# A nanobody against a Curtobacterium CdiI domain protein

The nanobody covers a largely helical surface of a CdiI immunity protein domain-containing protein from Curtobacterium. Aromatic, aliphatic and charged side chains share this surface, which faces the binder's second and third complementarity-determining regions (CDR2 and CDR3) and part of its framework.

Target sequence: MPHAVRTGTSVFTGGTDDANRIVAHALDANHLRIRTWVADDCPKPLRVYAVPGGVTGRGMPFGEVQDLDAVRVVLTAAPDRPAGYTVLTAYPAVASITATNFDAFDDFVGAYFHQDWADAPYGAADALEHYLAISSDDDQRALLGDVRDLDEVLPDAAALGGRLVELDCNYVPAEEGLDDREWLRQVAQRVETGLAGV

Starting nanobody: EVQLVESGGGLVKPGGSLRLSCAASGFTFSEYYMAWFRQAPGKEREFVSAILPNGITFYVDSVKGRFTISRDNAKNSLYLQMNSLRAEDTAVYYCAALPGRGGRFDRDAYWGQGTLVTVSS

All structures and binding outcomes here are computational estimates, and none has been measured. Residues are numbered sequentially along each chain, without an antibody numbering scheme. Each trial makes substitutions in the best nanobody so far, called the reference, and is judged against it. The reference changes only where stated.

## The CDR2 face and the CDR3 loop

Trial 1, Phe58Gln, is predicted to weaken binding greatly. In the reference, this CDR2 phenylalanine rests against target Tyr112, Tyr122, Asp126, Ala127 and His130. With glutamine, the nanobody cannot be placed reliably. A flexible polar amide is probably a poor replacement for a flat ring among so many aromatic neighbours.

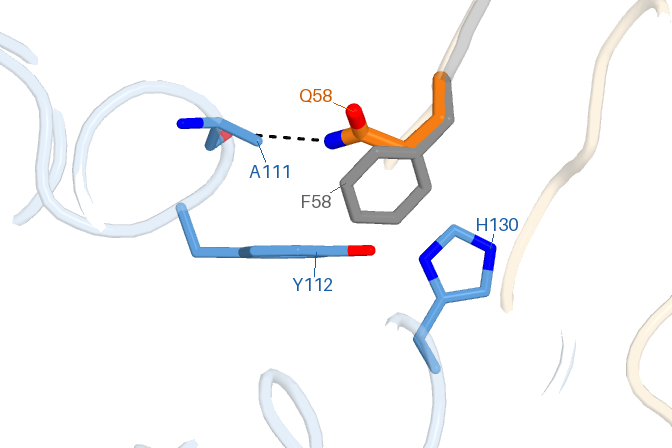
Phe58Gln with the reference overlaid on the new pose, showing the old side chain in gray, the new one in orange, and target Ala111, Tyr112 and His130 in blue. Here and below, any dashes link polar atoms that lie close in one sampled model; the text goes by what most predictions agree on, which may be fewer bonds.

In trial 2, Arg101Gly weakens predicted binding. The CDR3 arginine only grazes target Glu129 and Arg190, yet the pose becomes uncertain without it. Such light contacts do not explain the loss, although glycine may loosen the loop.

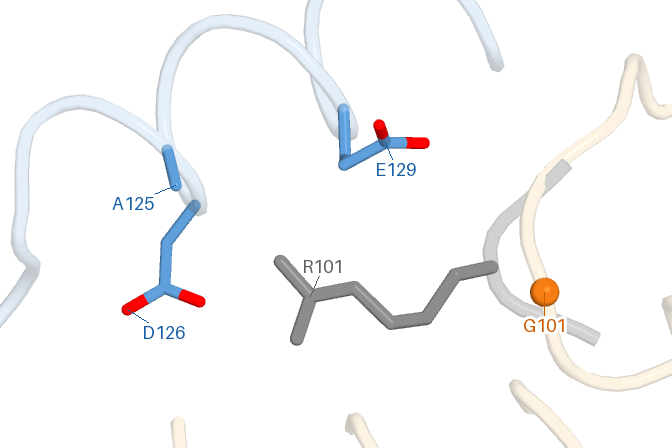
Arg101Gly near target Ala125, Asp126 and Glu129.

Trial 3 combines Tyr33Leu + Phe58Met, and predicted binding falls sharply. Binder Tyr33, in CDR1, merely brushes target Glu129 and Ala133, whereas binder Phe58 is well surrounded. The variant has no dependable pose. Losing the ring at position 58 is a plausible cause, given trial 1, but the two effects cannot be separated.

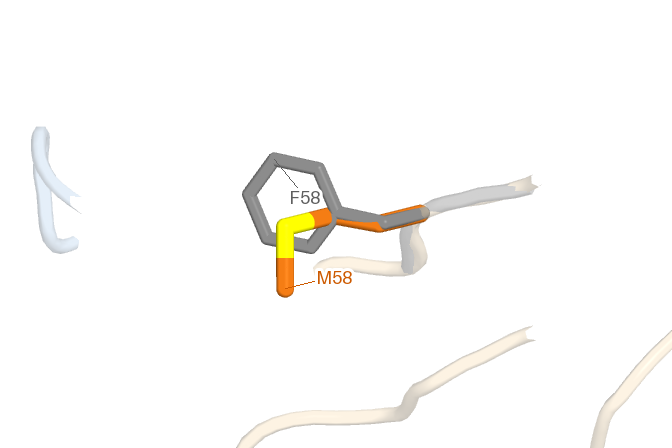
Phe58Met, with the reference overlaid on the new pose.

Phe105Asn, in trial 4, is expected to weaken binding severely. This CDR3 phenylalanine lies against target Ala133, and their backbones share a hydrogen bond. Asparagine could make the same bond in principle, yet no convincing complex emerges. The ring may be needed to hold that stretch of backbone in place.

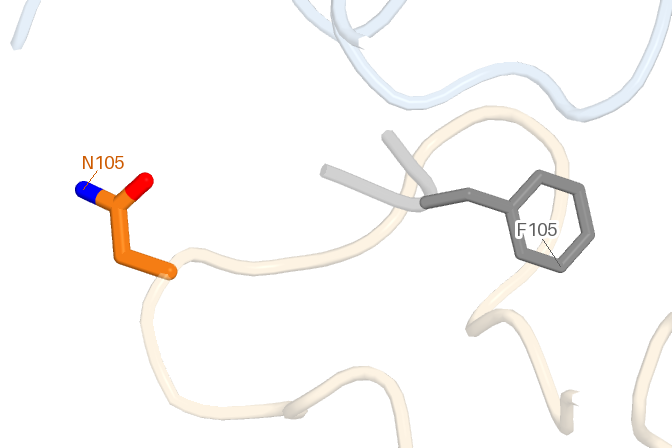
Phe105Asn, with the reference superimposed on the new pose.

Trial 5 makes Arg104Gln, which is predicted to weaken binding. The CDR3 arginine hydrogen-bonds to the backbone of target Ser135, rests on Ser136 and forms a salt bridge with Asp137. Glutamine is shorter and uncharged, so it cannot keep the salt bridge, and its pose is too uncertain to show any replacement contacts.

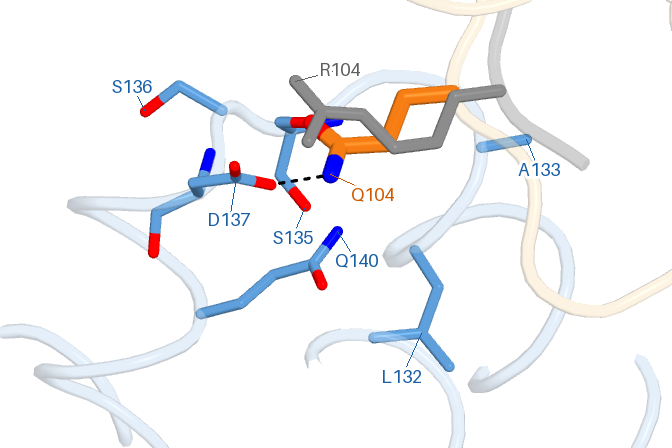
Arg104Gln beside target Ser135, Ser136, Asp137 and Gln140.

## Around target Asp126, Glu129 and His130

In trial 6, Ala50His + Ile56Val is predicted to strengthen binding greatly. Both positions belong to CDR2. Alanine scarcely reaches target His130, while histidine both leans on it and hydrogen-bonds to it. Valine keeps the isoleucine's contact with target Tyr122 and also meets Asp126. Elsewhere, binder Arg101 comes close to the similarly charged target Arg190.

Filling the space beside target His130 with a polar ring is an attractive explanation, but neither substitution is tested alone. Both are carried into the new reference.

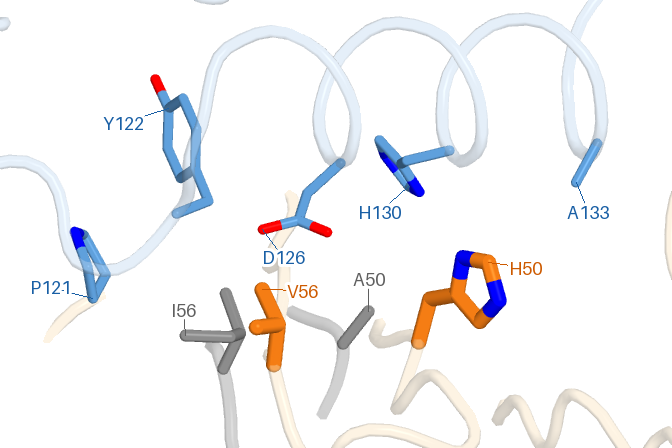
Ala50His + Ile56Val with target Pro121, Tyr122, Asp126, His130 and Ala133.

Tyr33His strengthens predicted binding in trial 7 and joins the reference. The tyrosine touches target Glu129 only lightly, and the histidine makes no consistent contact. Binder Arg101 loses a salt bridge to target Glu129 but also its unfavorable closeness to target Arg190, while binder Arg104 stops packing against target Asp137. These mixed changes do not clearly account for the gain, which may be indirect.

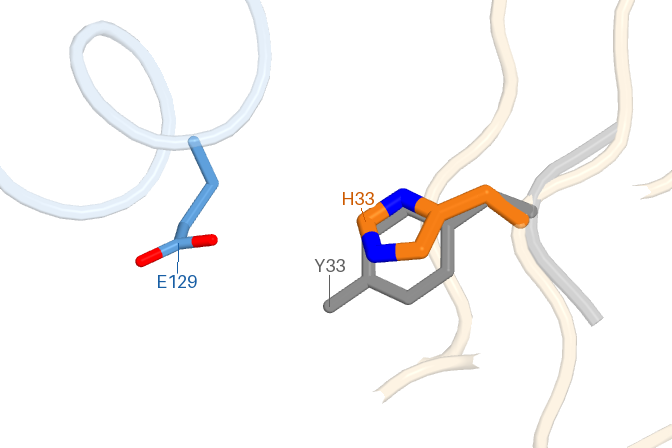
Tyr33His beside target Glu129.

## Polar contacts of CDR3 and CDR2

Trial 8, Arg101Tyr + Arg104Phe, brings a large predicted loss of binding. In the reference, binder Arg101 skims target Arg190, and binder Arg104 lies on target Ser136 and pairs with Asp137. With aromatic rings at both positions, the pose is unreliable. Phenylalanine offers a carboxylate no polar partner, which may contribute, though either substitution could be responsible.

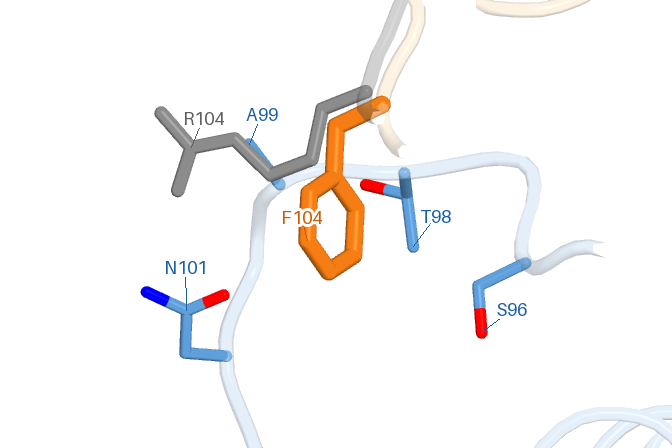
Arg104Phe with target Ser96, Thr98, Ala99 and Asn101, the reference overlaid on the new pose.

With Gly103Arg, trial 9 leaves predicted binding about the same, so glycine stays. Either residue grazes target Leu132 and Ala133, and the arginine also just reaches Val198. Binder Arg101 gains packing and a salt bridge with target Glu129 but again approaches the positive target Arg190. The long side chain seems to be accommodated in this version of CDR3 without adding much.

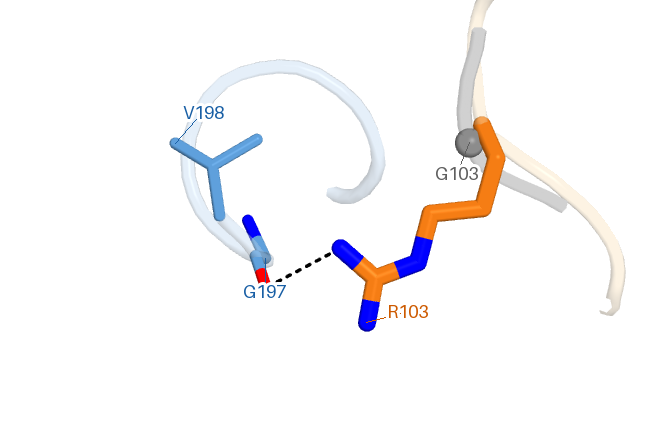
Gly103Arg near target Gly197 and Val198.

Trial 10 pairs Asn54Lys + Arg107Asn and is predicted to weaken binding. In CDR2, the asparagine's hydrogen bond to target Asp126 becomes a salt bridge from lysine. In CDR3, the arginine's salt bridge to target Asp137 disappears, and its replacement finds no lasting partner. The new ion pair may be worth less than the lost one, although the lysine could carry a cost of its own.

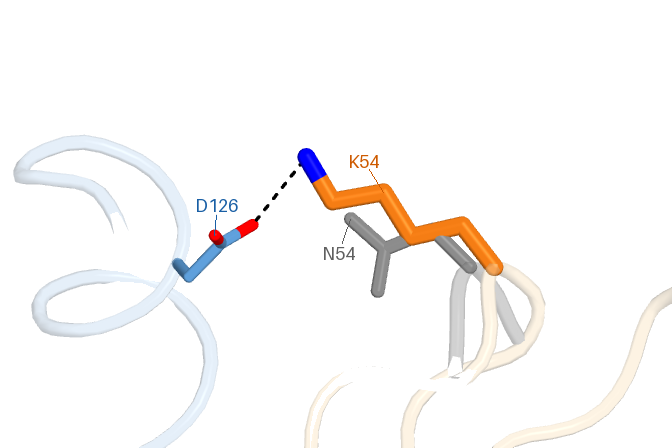
Asn54Lys beside target Asp126.

Predicted binding weakens with Arg104Val in trial 11. The arginine's packing on target Ser136 and salt bridge to Asp137 give way to glancing contacts with target Leu132, Ala133, Ser135, Asp137 and Gln140. A new hydrogen bond between binder framework Asp61 and target Thr76 does not make up the difference. A nonpolar side chain apparently leaves the polar groups near position 104 unsatisfied.

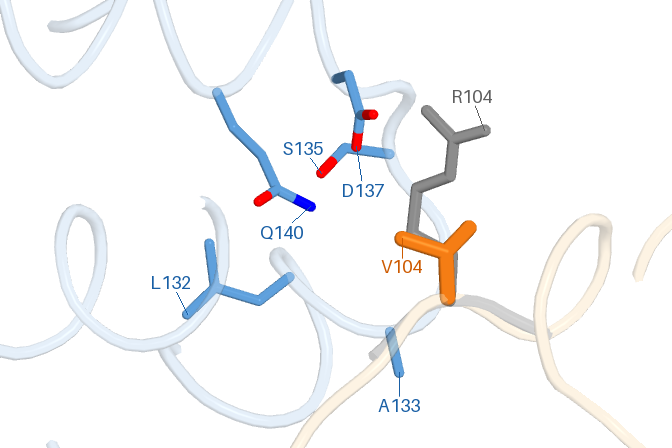
Arg104Val among target Leu132, Ala133, Ser135, Asp137 and Gln140, with the reference overlaid on the new pose.

In trial 12, Arg101Tyr + Arg104Ile is expected to weaken binding greatly. It removes the arginine that brushes target Arg190 and the one paired with target Asp137, and no trustworthy pose remains. This fits a dislike of hydrophobic residues at binder position 104, but the tyrosine shared with trial 8 could also be to blame.

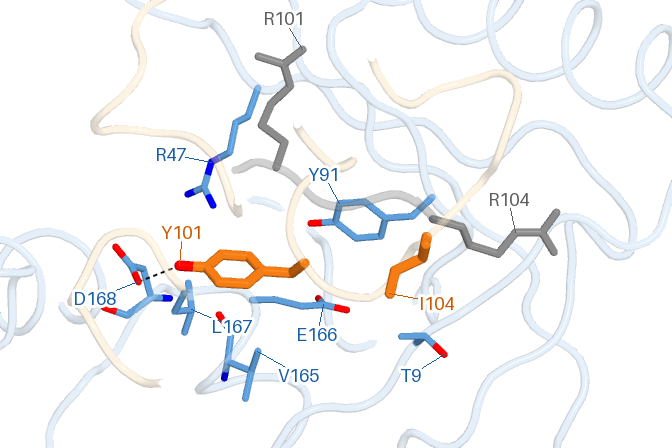
Arg101Tyr + Arg104Ile with target Arg47, Tyr91, Glu166 and Asp168, the reference superimposed on the new pose.

Trial 13, Arg104Asn, is predicted to strengthen binding, and the variant becomes the reference. Asparagine gives up the salt bridge and the contact with target Ser136. It instead sits against target Ala133 and hydrogen-bonds to Asp137 and the backbone of Ser135. Its neighbours engage too: the backbones of binder Gly102 and Gly103 hydrogen-bond to target Arg190 and Gln140, respectively, and binder Arg107 packs against target Asp137. Binder Phe58 loses its contact with target Ala127.

A short polar side chain probably lets the loop settle closer while still satisfying the target's polar groups. Valine is short but cannot make these side-chain bonds. Glutamine, tried in an earlier reference, has the same amide but may be one methylene too long.

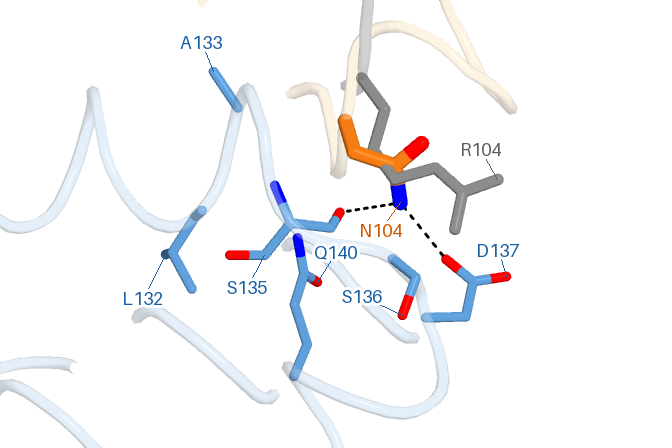
Arg104Asn with target Ala133, Ser135, Ser136, Asp137 and Gln140.

Asn54Ser makes little difference to predicted binding in trial 14 and is not kept. The hydrogen bond to target Asp126 dwindles to a faint touch, suggesting that this bond contributes little.

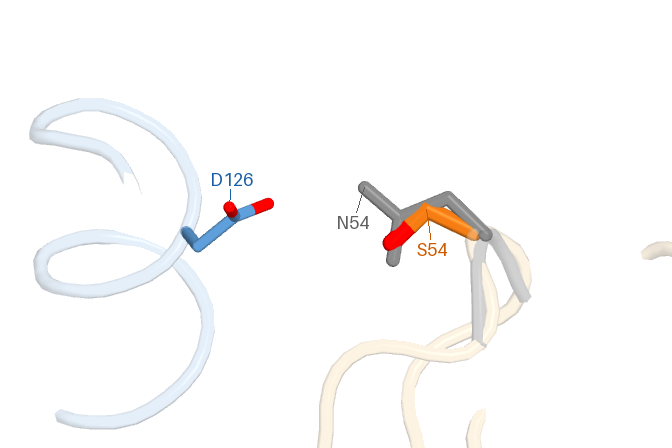
Asn54Ser beside target Asp126, with the reference overlaid on the new pose.

## Facing target Gln140 and His130

Trial 15 introduces Gly103Ala, and predicted binding drops steeply. The glycine's backbone hydrogen bond to target Gln140 is lost, leaving alanine in slight contact with target Leu132 and Ala133. Binder Gly102 also loses its bond to target Arg190, and binder Arg107 its packing on target Asp137. Arginine is tolerated at position 103 in trial 9, before those backbone bonds form. The loop containing Asn104 may therefore need a shape or closeness that glycine allows and alanine does not.

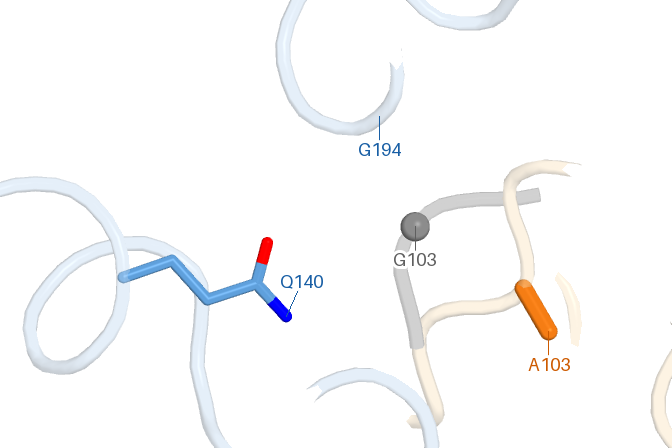
Gly103Ala near target Gln140 and Gly194.

In trial 16, His50Tyr + Gly103Tyr is predicted to weaken binding greatly. It replaces the histidine bonded to target His130 and the glycine bonded to target Gln140, and the nanobody's placement becomes uncertain. Crowding by tyrosine is plausible at either site.

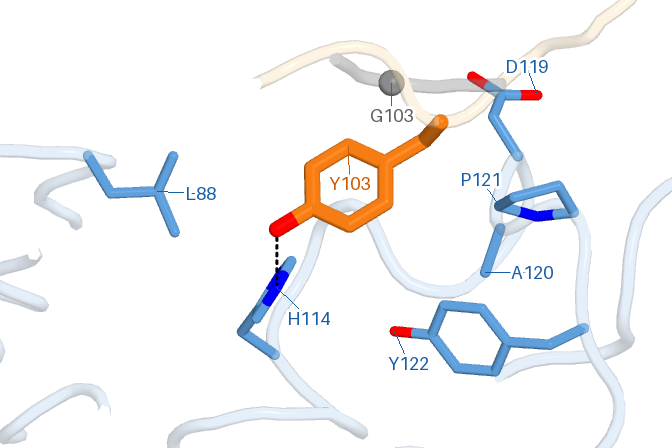
Gly103Tyr with target His114, Asp119, Pro121 and Tyr122, the reference overlaid on the new pose.

## The whole interface

The best design carries Tyr33His + Ala50His + Ile56Val + Arg104Asn. It has a confidently modelled interface and is predicted to bind much more strongly than the starting nanobody.

Final nanobody: EVQLVESGGGLVKPGGSLRLSCAASGFTFSEYHMAWFRQAPGKEREFVSHILPNGVTFYVDSVKGRFTISRDNAKNSLYLQMNSLRAEDTAVYYCAALPGRGGNFDRDAYWGQGTLVTVSS

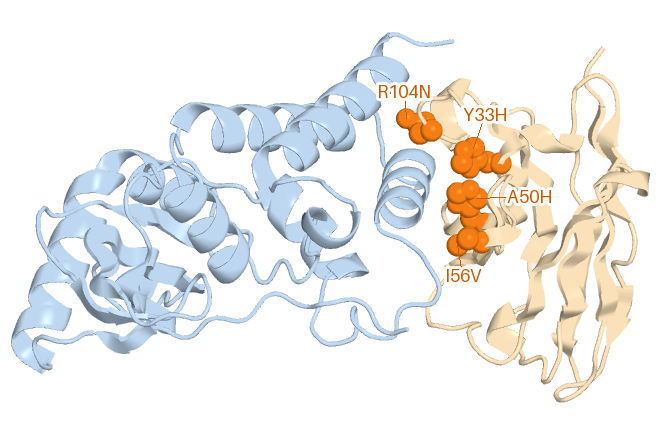
The final complex, with the target in pale blue, the binder in pale orange and the substituted side chains as orange spheres.

Against the target surface from Tyr112 to Ile134, the predictions favor phenylalanine at binder position 58, together with the pairing of histidine at 50 and valine at 56. Binder Phe47, Leu52 and Leu98 add packing, though none is varied. Histidine is preferred to tyrosine at position 33, and position 54 accepts asparagine or serine.

In CDR3, the predictions favor phenylalanine at 105 against target Ala133, a short amide at 104 for target Ser135 and Asp137, and, alongside that amide, glycine at 103. Binder Gly102 contributes a backbone hydrogen bond. Binder Arg107, never changed alone, pairs with target Asp137 and hydrogen-bonds to the backbones of target Gly194 and Leu195.

The predictions argue against removing the rings at binder positions 58 and 105, placing glycine at 101, using glutamine or a hydrophobic residue at 104, and adding a side chain at 103 once the loop's backbone engages the target there.